Our target is a Roadblock/LC7 family protein from the TACK group of archaea, and the sequence shown may be one domain of it. The binder is a 67-residue minibinder, and it changes by mutation, round after round. These verdicts on binding come from predicted structures; nobody has measured them, and the contacts are computed too.

Target sequence: MSVTQNVNENEEKLLNMILGEIPSSRVAIICDHEGNILWNSIRDNTTSYLTVDETKESLKRSIESWEKRDVLSEKIGKGKYAIVAYDKIKRITVPLPNNHLLFVSLEGEEFGNIQNIMTIVNWVEENMPL
Starting binder sequence: EEESEEEKKLKERMRKAIQEAQTGGDPEEIEEVIEEAKKLFEKLKARGMLSSAMQIAFRLFRALIRN

Folding the sequences together gives this model.
């Protein structure tokens, strides 16, 4: 019997740390390189703006974009994060070392959340191998 | 924001404690390193010398070590 999952339990802890440390965070998701959702965490009482299908399509588009960005990495270094800001939310994606993608939906106008998210991600990568 | 030497020292003490706890190190030595990290954190906090990033890192450290 195989119980092998493509999900790292430290990735679940990462999502919970983000929601715990970043008050404006609404949804945090980790998906694989095909856009399959492996972990998600949703802040209690969060209003969903997108359907599950819309979210999955957005993740697939983000994966495709990151594949194209990686072409430049030999010249300008490894990509760290990407942000798309809408009137109501900001959406940040972060490539993870295990060929997974972190997605976080944020509300509010504050930009410091990006640095804090990257602090958490970097801390986890250093102390809780993904 | 650039990390100070004291913040670098705090970060290294936290990393050492986590590493030792994960590899089955001596519990008494691990607790000593944890206590050193706490003392340094409180010292820097009292002096207003902690970045936002280091405050987050310390909270994550406390959560990981103590569950």
């Amino acid at each position: 019997m195989s119980v092998t999952q493509n999900v790292n339990e430290n990735e679940e802890k990462l999502l919970n740390m983000i929601l715990g440390e970043i008050p404006s965070s609404r949804v945090a998701i980790i998906c694989d390189h095909e856009g399959n959702i492996l972990w998600n965490s949703i802040r209690d009482n969060t209003t969903s703006y997108l359907t599950v299908d819309e979210t999955k399509e957005s993740l697939k588009r983000s994966i495709e974009s990151w594949e194209k960005r990686d072409v430049l990495s030999e010249k300008i270094g490894k990509g760290k994060y990407a942000i798309v800001a809408y009137d109501k939310i900001k959406r940040i994606t972060v490539p993870l070392p295990n060929n997974h993608l972190l997605f976080v939906s944020l509300e509010g106008e504050e930009f410091g959340n990006i640095q804090n998210i990257m602090t958490i991600v970097n801390w986890v990568e250093e102390n809780m191998p993904l | 924001e650039e990390e100070s030497e004291e913040e670098k020292k705090l970060k290294e003490r936290m990393r050492k404690a986590i590493q030792e706890a994960q590899t089955g190190g001596d519990p008494e030595e691990i607790e000593e390193v944890i206590e050193e990290a706490k003392k340094l954190f409180e010292k820097l906090k009292a002096r207003g010398m902690l970045s936002s990033a280091m405050q987050i890192a310390f909270r994550l450290f406390r959560a990981l070590i103590r569950n």

How does the starting design sit? It is a bundle of three helices, and in the model helices 1 and 3 face the target. From helix 1, binder I18 packs against target W123 and N127, while binder Q22 hydrogen-bonds to the backbone of target N127. Helix 3 supplies the rest. Binder A53 touches target T119; I56 reaches target E21, N116 and T119; L60 lies among target M17, E21, I120 and W123; and L64 meets target W123 and M128. Binder R59 forms a salt bridge with target E21. So the target offers a greasy surface centered on W123, with acidic residues nearby. This design is our first baseline, and each mutation is judged against the baseline of its moment.

Begin with a loop. What happens to binding with G25K, which swaps the smallest residue for a long, positively charged one?

Result: predicted binding is essentially unchanged, and the baseline stays. Neither G25 nor K25 makes a steady contact with the target. The likely reason is simply that this loop position lies away from the interface.

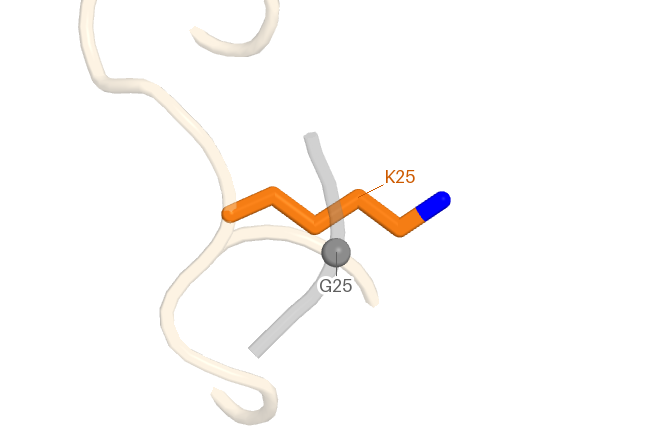
Close-up of G25K in the binder, with the old side chain gray and the new one orange; target residues would be blue, but none is close enough to be drawn. Each close-up shows one of several predicted models, with close polar atoms joined by dashes; the discussion ignores those that don't recur across predictions.

Now four mutations together: I18V and Q22R in helix 1, A57K and L64K in helix 3. Can the interface take a smaller side chain and three new positive charges?

Result: the variant is a far poorer predicted binder, and none of the four is kept. I18 had packed on target W123 and N127, L64 on W123 and M128, and Q22 had bonded to the backbone of N127; A57 only grazed W123. The model no longer places the variant reliably, so its new contacts cannot be read. One plausible cause is lysine at 64, where a greasy side chain had met W123, but the round cannot separate the four.

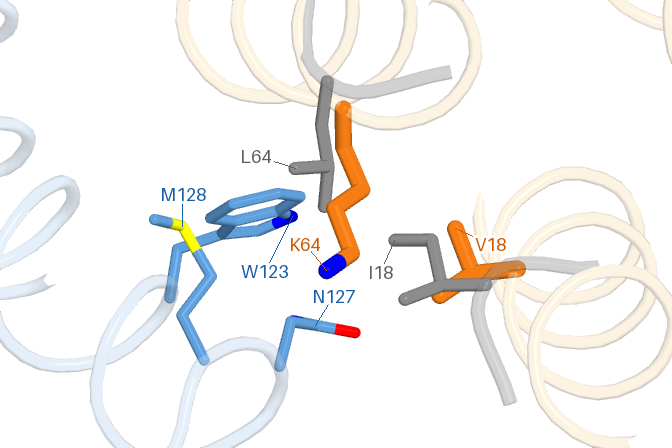
Close-up of L64K and I18V in the binder, near target W123, N127 and M128.

Next, R15N in helix 1 joins A57S, R59Q and L64E in helix 3. What does this set do?

Result: it ranks far lower, and the baseline stands. R59 had held a salt bridge with target E21, and L64 had packed on W123 and M128, while R15 and A57 made only marginal contact. No trustworthy placement emerges for the variant. Neutral glutamine cannot form the salt bridge that arginine made, which may be part of the loss, though the mutations came as a group.

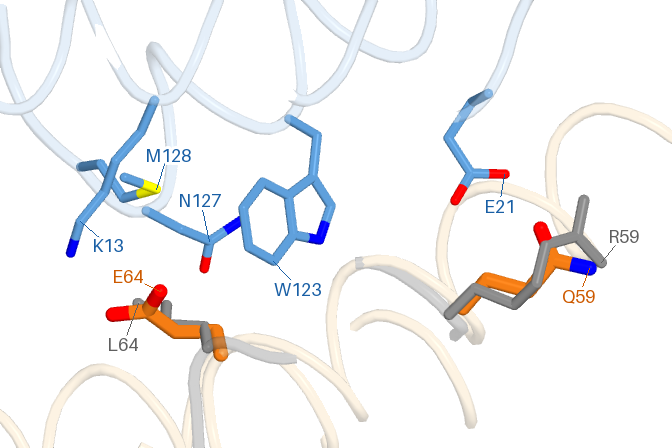
Close-up of L64E and R59Q in the binder, near target K13, E21, W123, N127 and M128.

Stay on helix 3. What if A53L, I56N and L60M arrive together, one side chain growing, one turning polar and one exchanging leucine for methionine?

Result: the trio is predicted to destabilize the complex strongly, and it is dropped. Before, A53 touched target T119, I56 packed on E21, N116 and T119, and L60 lay against M17, E21, I120 and W123. Afterwards the modelled pose is too uncertain to interpret. Polar asparagine in place of greasy isoleucine is a reasonable suspect, but not a proven one.

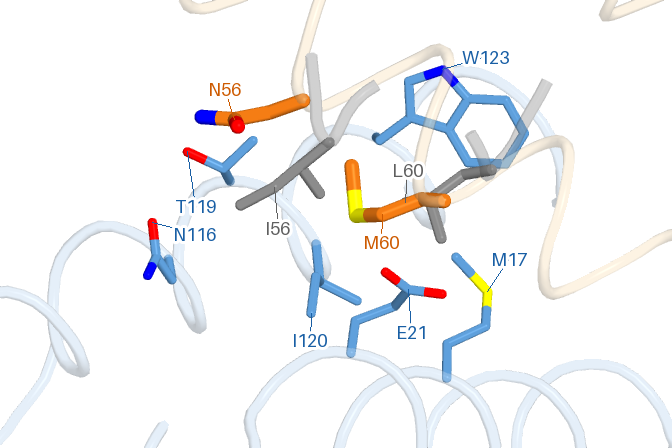
Close-up of L60M and I56N in the binder, near target M17, E21, N116, T119, I120 and W123.

Consider I18E in helix 1 with A53D and F61Y in helix 3. How do two new negative charges and an added hydroxyl fare?

Result: predicted binding is far weaker, so the baseline is untouched. I18 had packed on target W123 and N127, A53 on T119, and F61 had only brushed W123. The variant has no dependable pose. Glutamate at 18 puts a charge where a greasy side chain met W123, and target E126 is also acidic and nearby, so charge probably hurts here; the share of each mutation stays unknown.

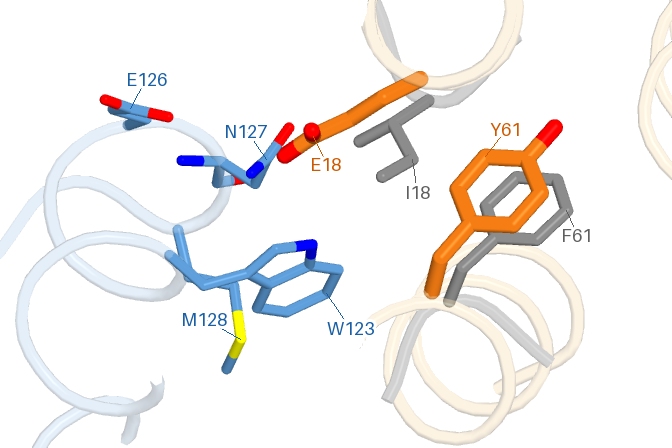
Close-up of I18E and F61Y in the binder, laid onto the earlier design's pose, near target W123, E126, N127 and M128.

Here is a mutation on its own: A57V in helix 3. Does a somewhat larger greasy side chain change anything?

Result: the variant ranks level with the baseline, which therefore stays. A57 had little contact with target W123, whereas V57 packs on it. Elsewhere, binder I56 gains target I120 but gives up T119. Perhaps these small gains and losses roughly cancel.

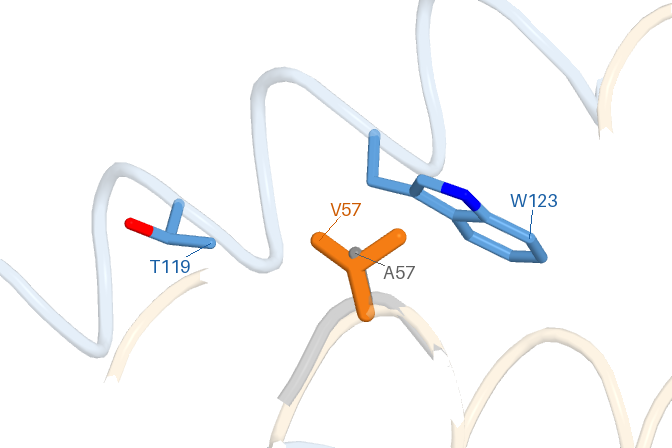
Close-up of A57V in the binder, near target T119 and W123.

What of R15K, I18L and Q22V in helix 1, combined with R59Q in helix 3? Two of these swaps keep the character of the side chain, and two do not.

Result: the combination is a much poorer predicted binder and is not carried forward. R15 had skimmed target E126 and N127, I18 had packed on W123 and N127, Q22 had bonded to the N127 backbone, and R59 had bridged to E21. The variant's placement is unreliable. Losing the positive charge opposite E21 may contribute, but we cannot tell whether leucine at 18 or valine at 22 would be harmful alone.

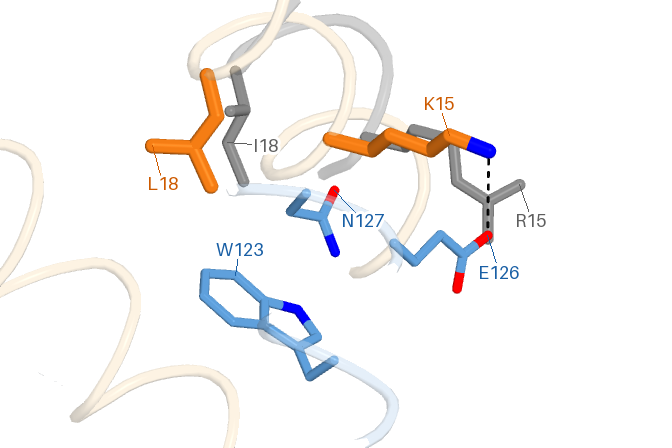
Close-up of I18L and R15K in the binder, near target W123, E126 and N127.

Try Q22V in helix 1, G25K in the loop, and A57E and A63R in helix 3. Where does this quartet land?

Result: it ranks higher, and all four mutations enter the new baseline. The pose shifts. V22 trades the bond to the N127 backbone for packing on target Q5, E57 now packs on target W123, and R63, where alanine had no steady contact, packs on M17. Binder A21, L64 and I65 also reach target V3. K25 still touches nothing. The broader contact may explain the gain, but no single mutation can claim it.

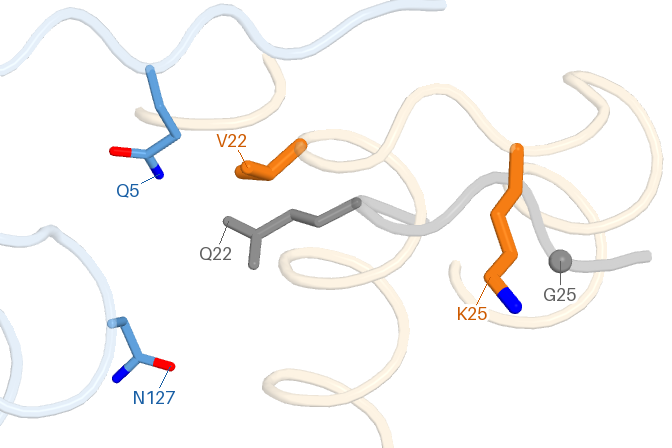
Close-up of Q22V and G25K in the binder, near target Q5 and N127.

On this baseline, what does I56L do, moving a branch of the side chain without changing its greasy nature?

Result: the single mutation is predicted to stabilize the complex, and L56 joins the baseline. I56 packed on target E21, N116 and T119; L56 keeps all three and adds I120. Binder R63 also gains contact with target G20 and E21, including a hydrogen bond to the G20 backbone, while I65 lets go of V3. The added greasy contact with I120 is a likely part of the benefit.

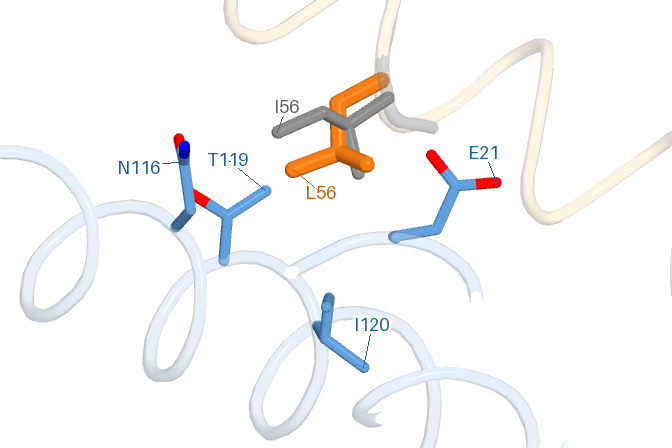
Close-up of I56L in the binder, near target E21, N116, T119 and I120.

Back to helix 1, with I18Q alone. Can a polar side chain of similar length stand in for isoleucine?

Result: predicted binding is much weaker, and I18 remains. Isoleucine had packed on target W123 and N127. Glutamine forms a hydrogen bond with N127 but loses the packing on W123. It seems that one polar bond does not repay the lost greasy contact.

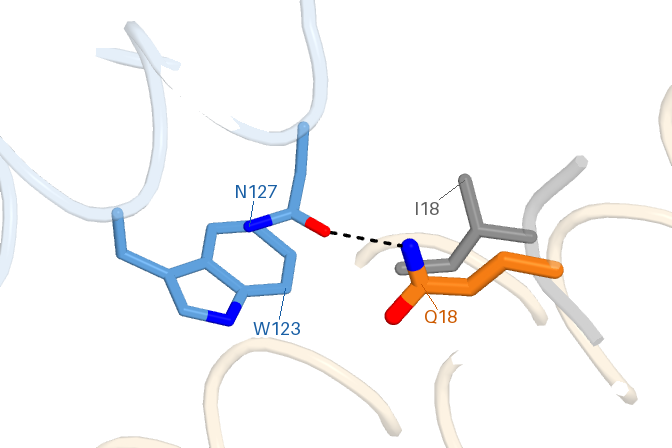
Close-up of I18Q in the binder, near target W123 and N127.

Now R15N in helix 1 meets E57D, F61R and R63E in helix 3. What follows when the charge at 63 is reversed in such company?

Result: the variant ranks far lower and is set aside. In the baseline, R63 packed on target M17, G20 and E21, bonded to the G20 backbone and formed a salt bridge with E21. E57 packed on W123, with R15 and F61 on the margins. The variant cannot be placed with confidence. Glutamate at 63 would face the like charge of E21, a probable contributor among four candidates.

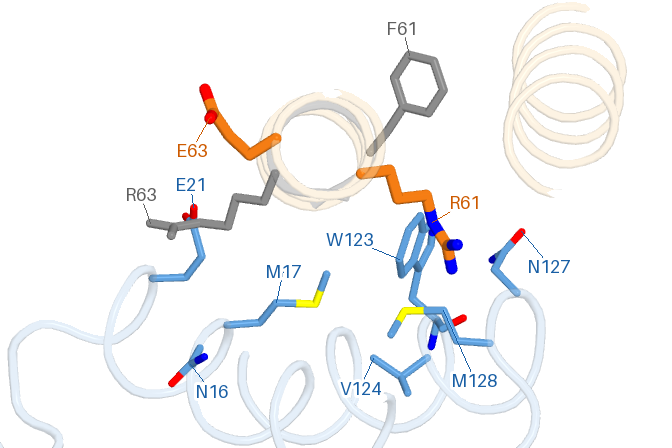
Close-up of R63E and F61R in the binder, laid onto the earlier design's pose, near target N16, M17, E21, W123, V124, N127 and M128.

Consider Q19K and T23Q in helix 1, plus V33L in helix 2. None of the three original residues has a steady target contact. Do their replacements matter?

Result: together they make a better predicted binder, and all three join the baseline. K19 forms a salt bridge with target E126, and Q23 hydrogen-bonds to the backbone of N127. L33 still touches no target residue. Binder F61 now packs on W123, though I18 loses N127. The opposite charges of K19 and E126 offer a sensible reason, yet the credit remains shared.

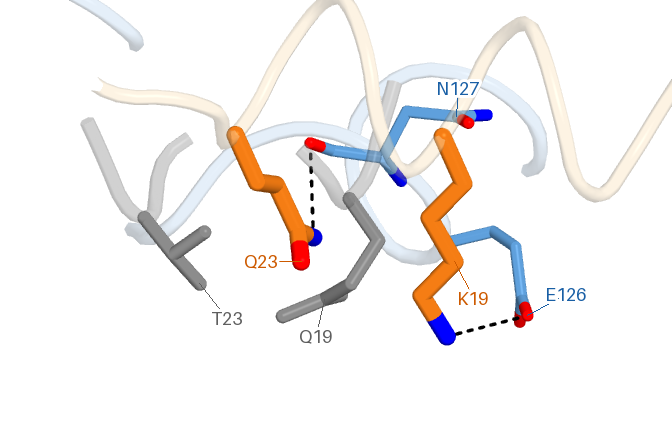
Close-up of T23Q and Q19K in the binder, with the old binder laid onto the new pose, near target E126 and N127.

What if K19E in helix 1 comes with L56Y and L60F in helix 3, one charge reversed and two leucines made aromatic?

Result: this set is predicted to destabilize the complex badly, and the baseline holds. K19 had its salt bridge with target E126, L56 packed on E21, N116, T119 and I120, and L60 on M17, I120 and W123. No clear pose survives. Glutamate opposite E126 would repel rather than attract, which may matter, but the bulkier aromatics could be equally to blame.

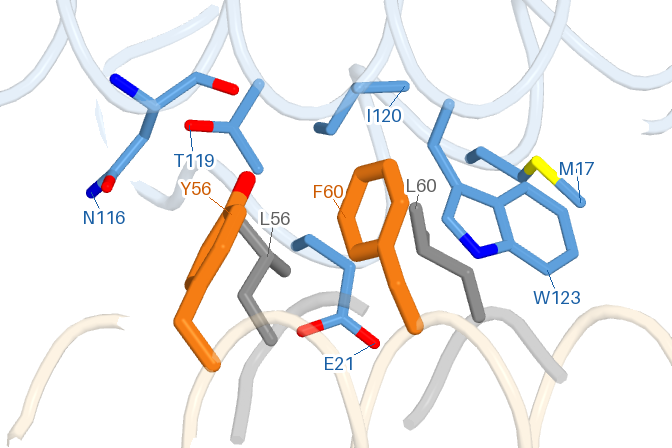
Close-up of L56Y and L60F in the binder, laid onto the earlier design's pose, near target M17, E21, N116, T119, I120 and W123.

Helix 3 again, at four places: L56D, E57Q, L60K and R63V. How does the interface respond?

Result: predicted binding drops steeply, and nothing is kept. The leucines had packed on a surface that includes target I120, E57 on T119 and W123, and R63 had bridged to E21 while bonding to the G20 backbone. The new arrangement is not resolved. Charges in place of two greasy leucines are a likely problem, though the round does not isolate them.

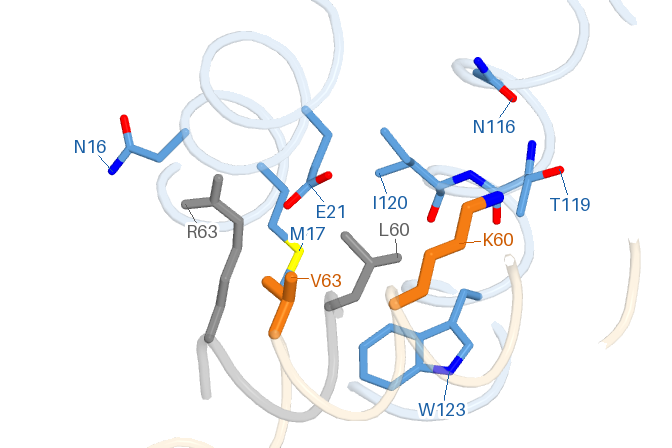
Close-up of L60K and R63V in the binder, laid onto the earlier design's pose, near target N16, M17, E21, N116, T119, I120 and W123.

The baseline has changed since I18Q was first tried. Does the same mutation behave differently now?

Result: it again ranks far lower, and I18 stays. Isoleucine packs on target W123; glutamine packs on N127 instead. Three other contacts vanish too: K19 with E126, Q23 with the N127 backbone, and F61 with W123. Once more, the loss of a greasy partner for W123 is the probable cause.

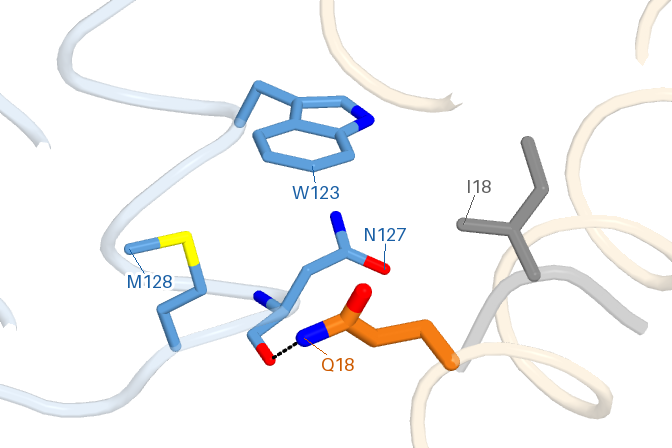
Close-up of I18Q in the binder, with the old binder laid onto the new pose, near target W123, N127 and M128.

Next come E35K and F41Y in helix 2, with F61L and L64V in helix 3. What do two mutations outside the interface and two within it add up to?

Result: the variant is a poorer predicted binder, plainly though not drastically, and the baseline remains. Positions 35 and 41 touch no target residue before or after. F61 had packed on W123, but L61 hardly meets it. At 64, leucine contacted K13 and M128, while valine contacts W123 and M128. Losing the aromatic ring beside W123 may account for some of the decline.

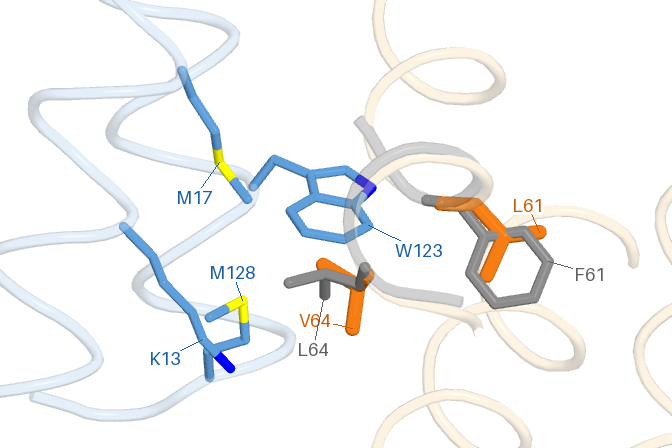
Close-up of L64V and F61L in the binder, near target K13, M17, W123 and M128.

What does F58Y do alone, adding a hydroxyl to an aromatic ring in helix 3?

Result: there is no real change in predicted binding, and F58 stays. Neither version has a steady target contact. Binder V22 picks up packing on target N127, without visible benefit. The neutral outcome fits a position that sits off the interface.

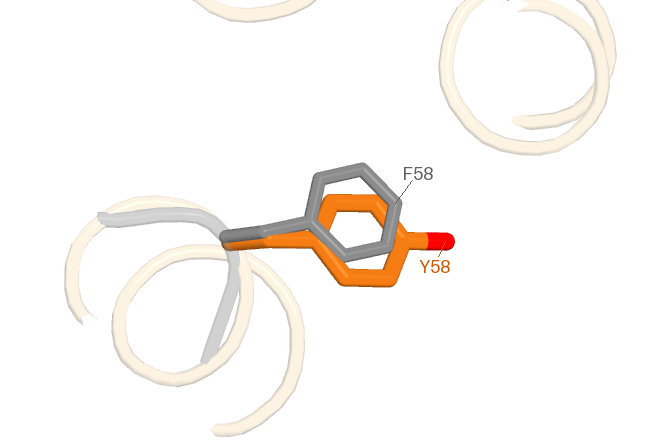
Close-up of F58Y in the binder, with no target residue close enough to be drawn.

And L56K, also alone? Lysine is long and flexible, and target E21 is close by.

Result: the mutation is predicted to destabilize the complex severely, and L56 is retained. Leucine had packed on target E21, N116, T119 and I120; with lysine, the model settles on no convincing pose. A charged side chain is probably a poor replacement for greasy contact here, even with an acidic neighbor.

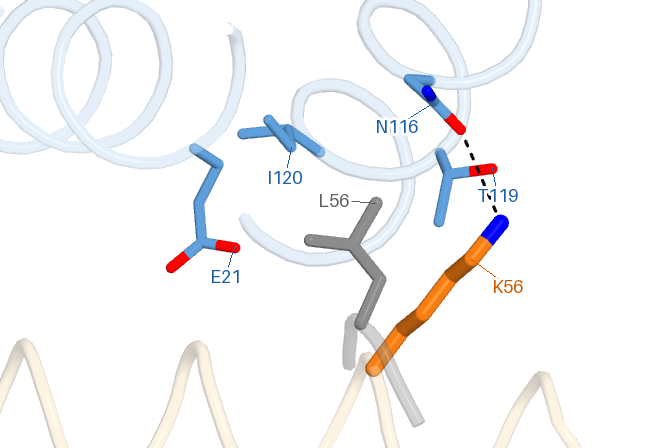
Close-up of L56K in the binder, near target E21, N116, T119 and I120.

Consider Q23E in helix 1 with L56E, R59A and F61Q in helix 3. Can the interface absorb all four?

Result: it ranks far lower, and the baseline is unchanged. Q23 had bonded to the N127 backbone, L56 had packed on its four target residues, R59 had bridged to E21, and F61 had packed on W123. The variant has no reliable placement. Glutamate at 56 would bring negative charge near E21, a likely source of trouble, though not the only candidate.

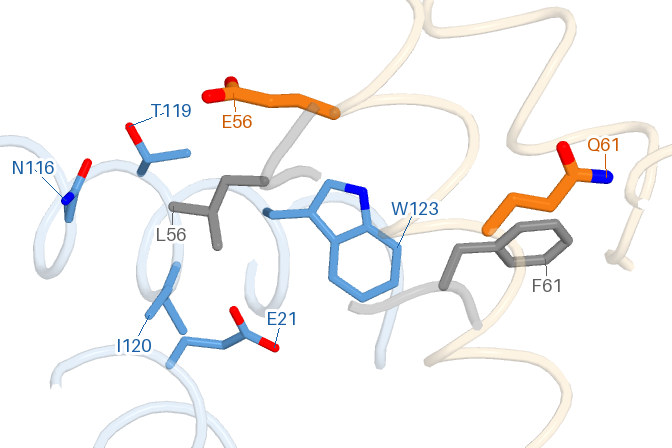
Close-up of L56E and F61Q in the binder, laid onto the earlier design's pose, near target E21, N116, T119, I120 and W123.

The best design overall is therefore the baseline set by Q19K, T23Q and V33L, on top of Q22V, G25K, A57E, A63R and I56L. It is a far better predicted binder than the starting design, and its modelled interface is confident.

Final binder sequence: EEESEEEKKLKERMRKAIKEAVQGKDPEEIEELIEEAKKLFEKLKARGMLSSAMQLEFRLFRRLIRN

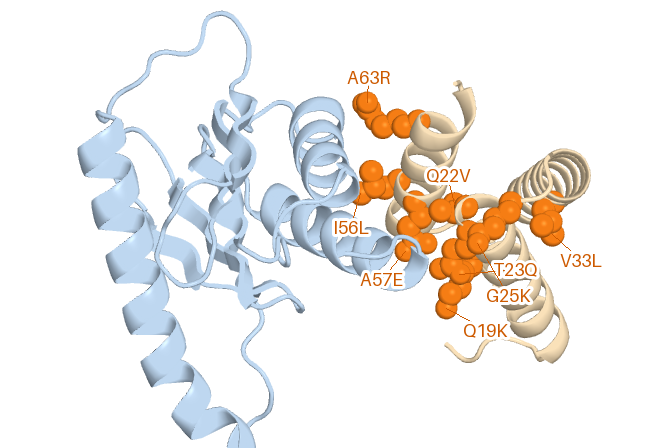
The whole final complex, with the target pale blue, the binder pale orange, and the side chains that differ from the start shown as orange spheres.

What, then, does this target want from a binder? The predictions favor a greasy core on helices 1 and 3, facing target W123, I120 and M17. The firmest lessons come from mutations tried alone. Position 18 wants isoleucine rather than glutamine, a result seen on two baselines; valine, leucine and glutamate there appear only in losing groups. Position 56 wants leucine, which beats isoleucine and far outranks lysine. Asparagine, aspartate, glutamate and tyrosine at 56 also fall in losing groups.

Other positions call for more caution. Leucine at 60 and 64 and phenylalanine at 61 supply greasy contact, and every group that replaced them lost, but none was tested alone. Around the core, the predictions favor positive charge opposite target acids: R59 and R63 toward E21, and K19 toward E126. Q23 adds a hydrogen bond to the backbone of N127. K19, Q23 and R63 arrived in winning groups, so their separate worth is unknown.

Position 57 is harder to read. Valine alone is neutral, and glutamate came in with a winning group, while lysine, serine, aspartate and glutamine appear only in losing ones. Positions 25 and 58 look tolerant, since G25K and F58Y each change little alone.

What should a binder avoid? Above all, polar or charged side chains at 18 and 56. With less certainty, the same caution applies to 60 and 64, as does a warning against negative charge at 19 and 63, where it would face the target's own acids.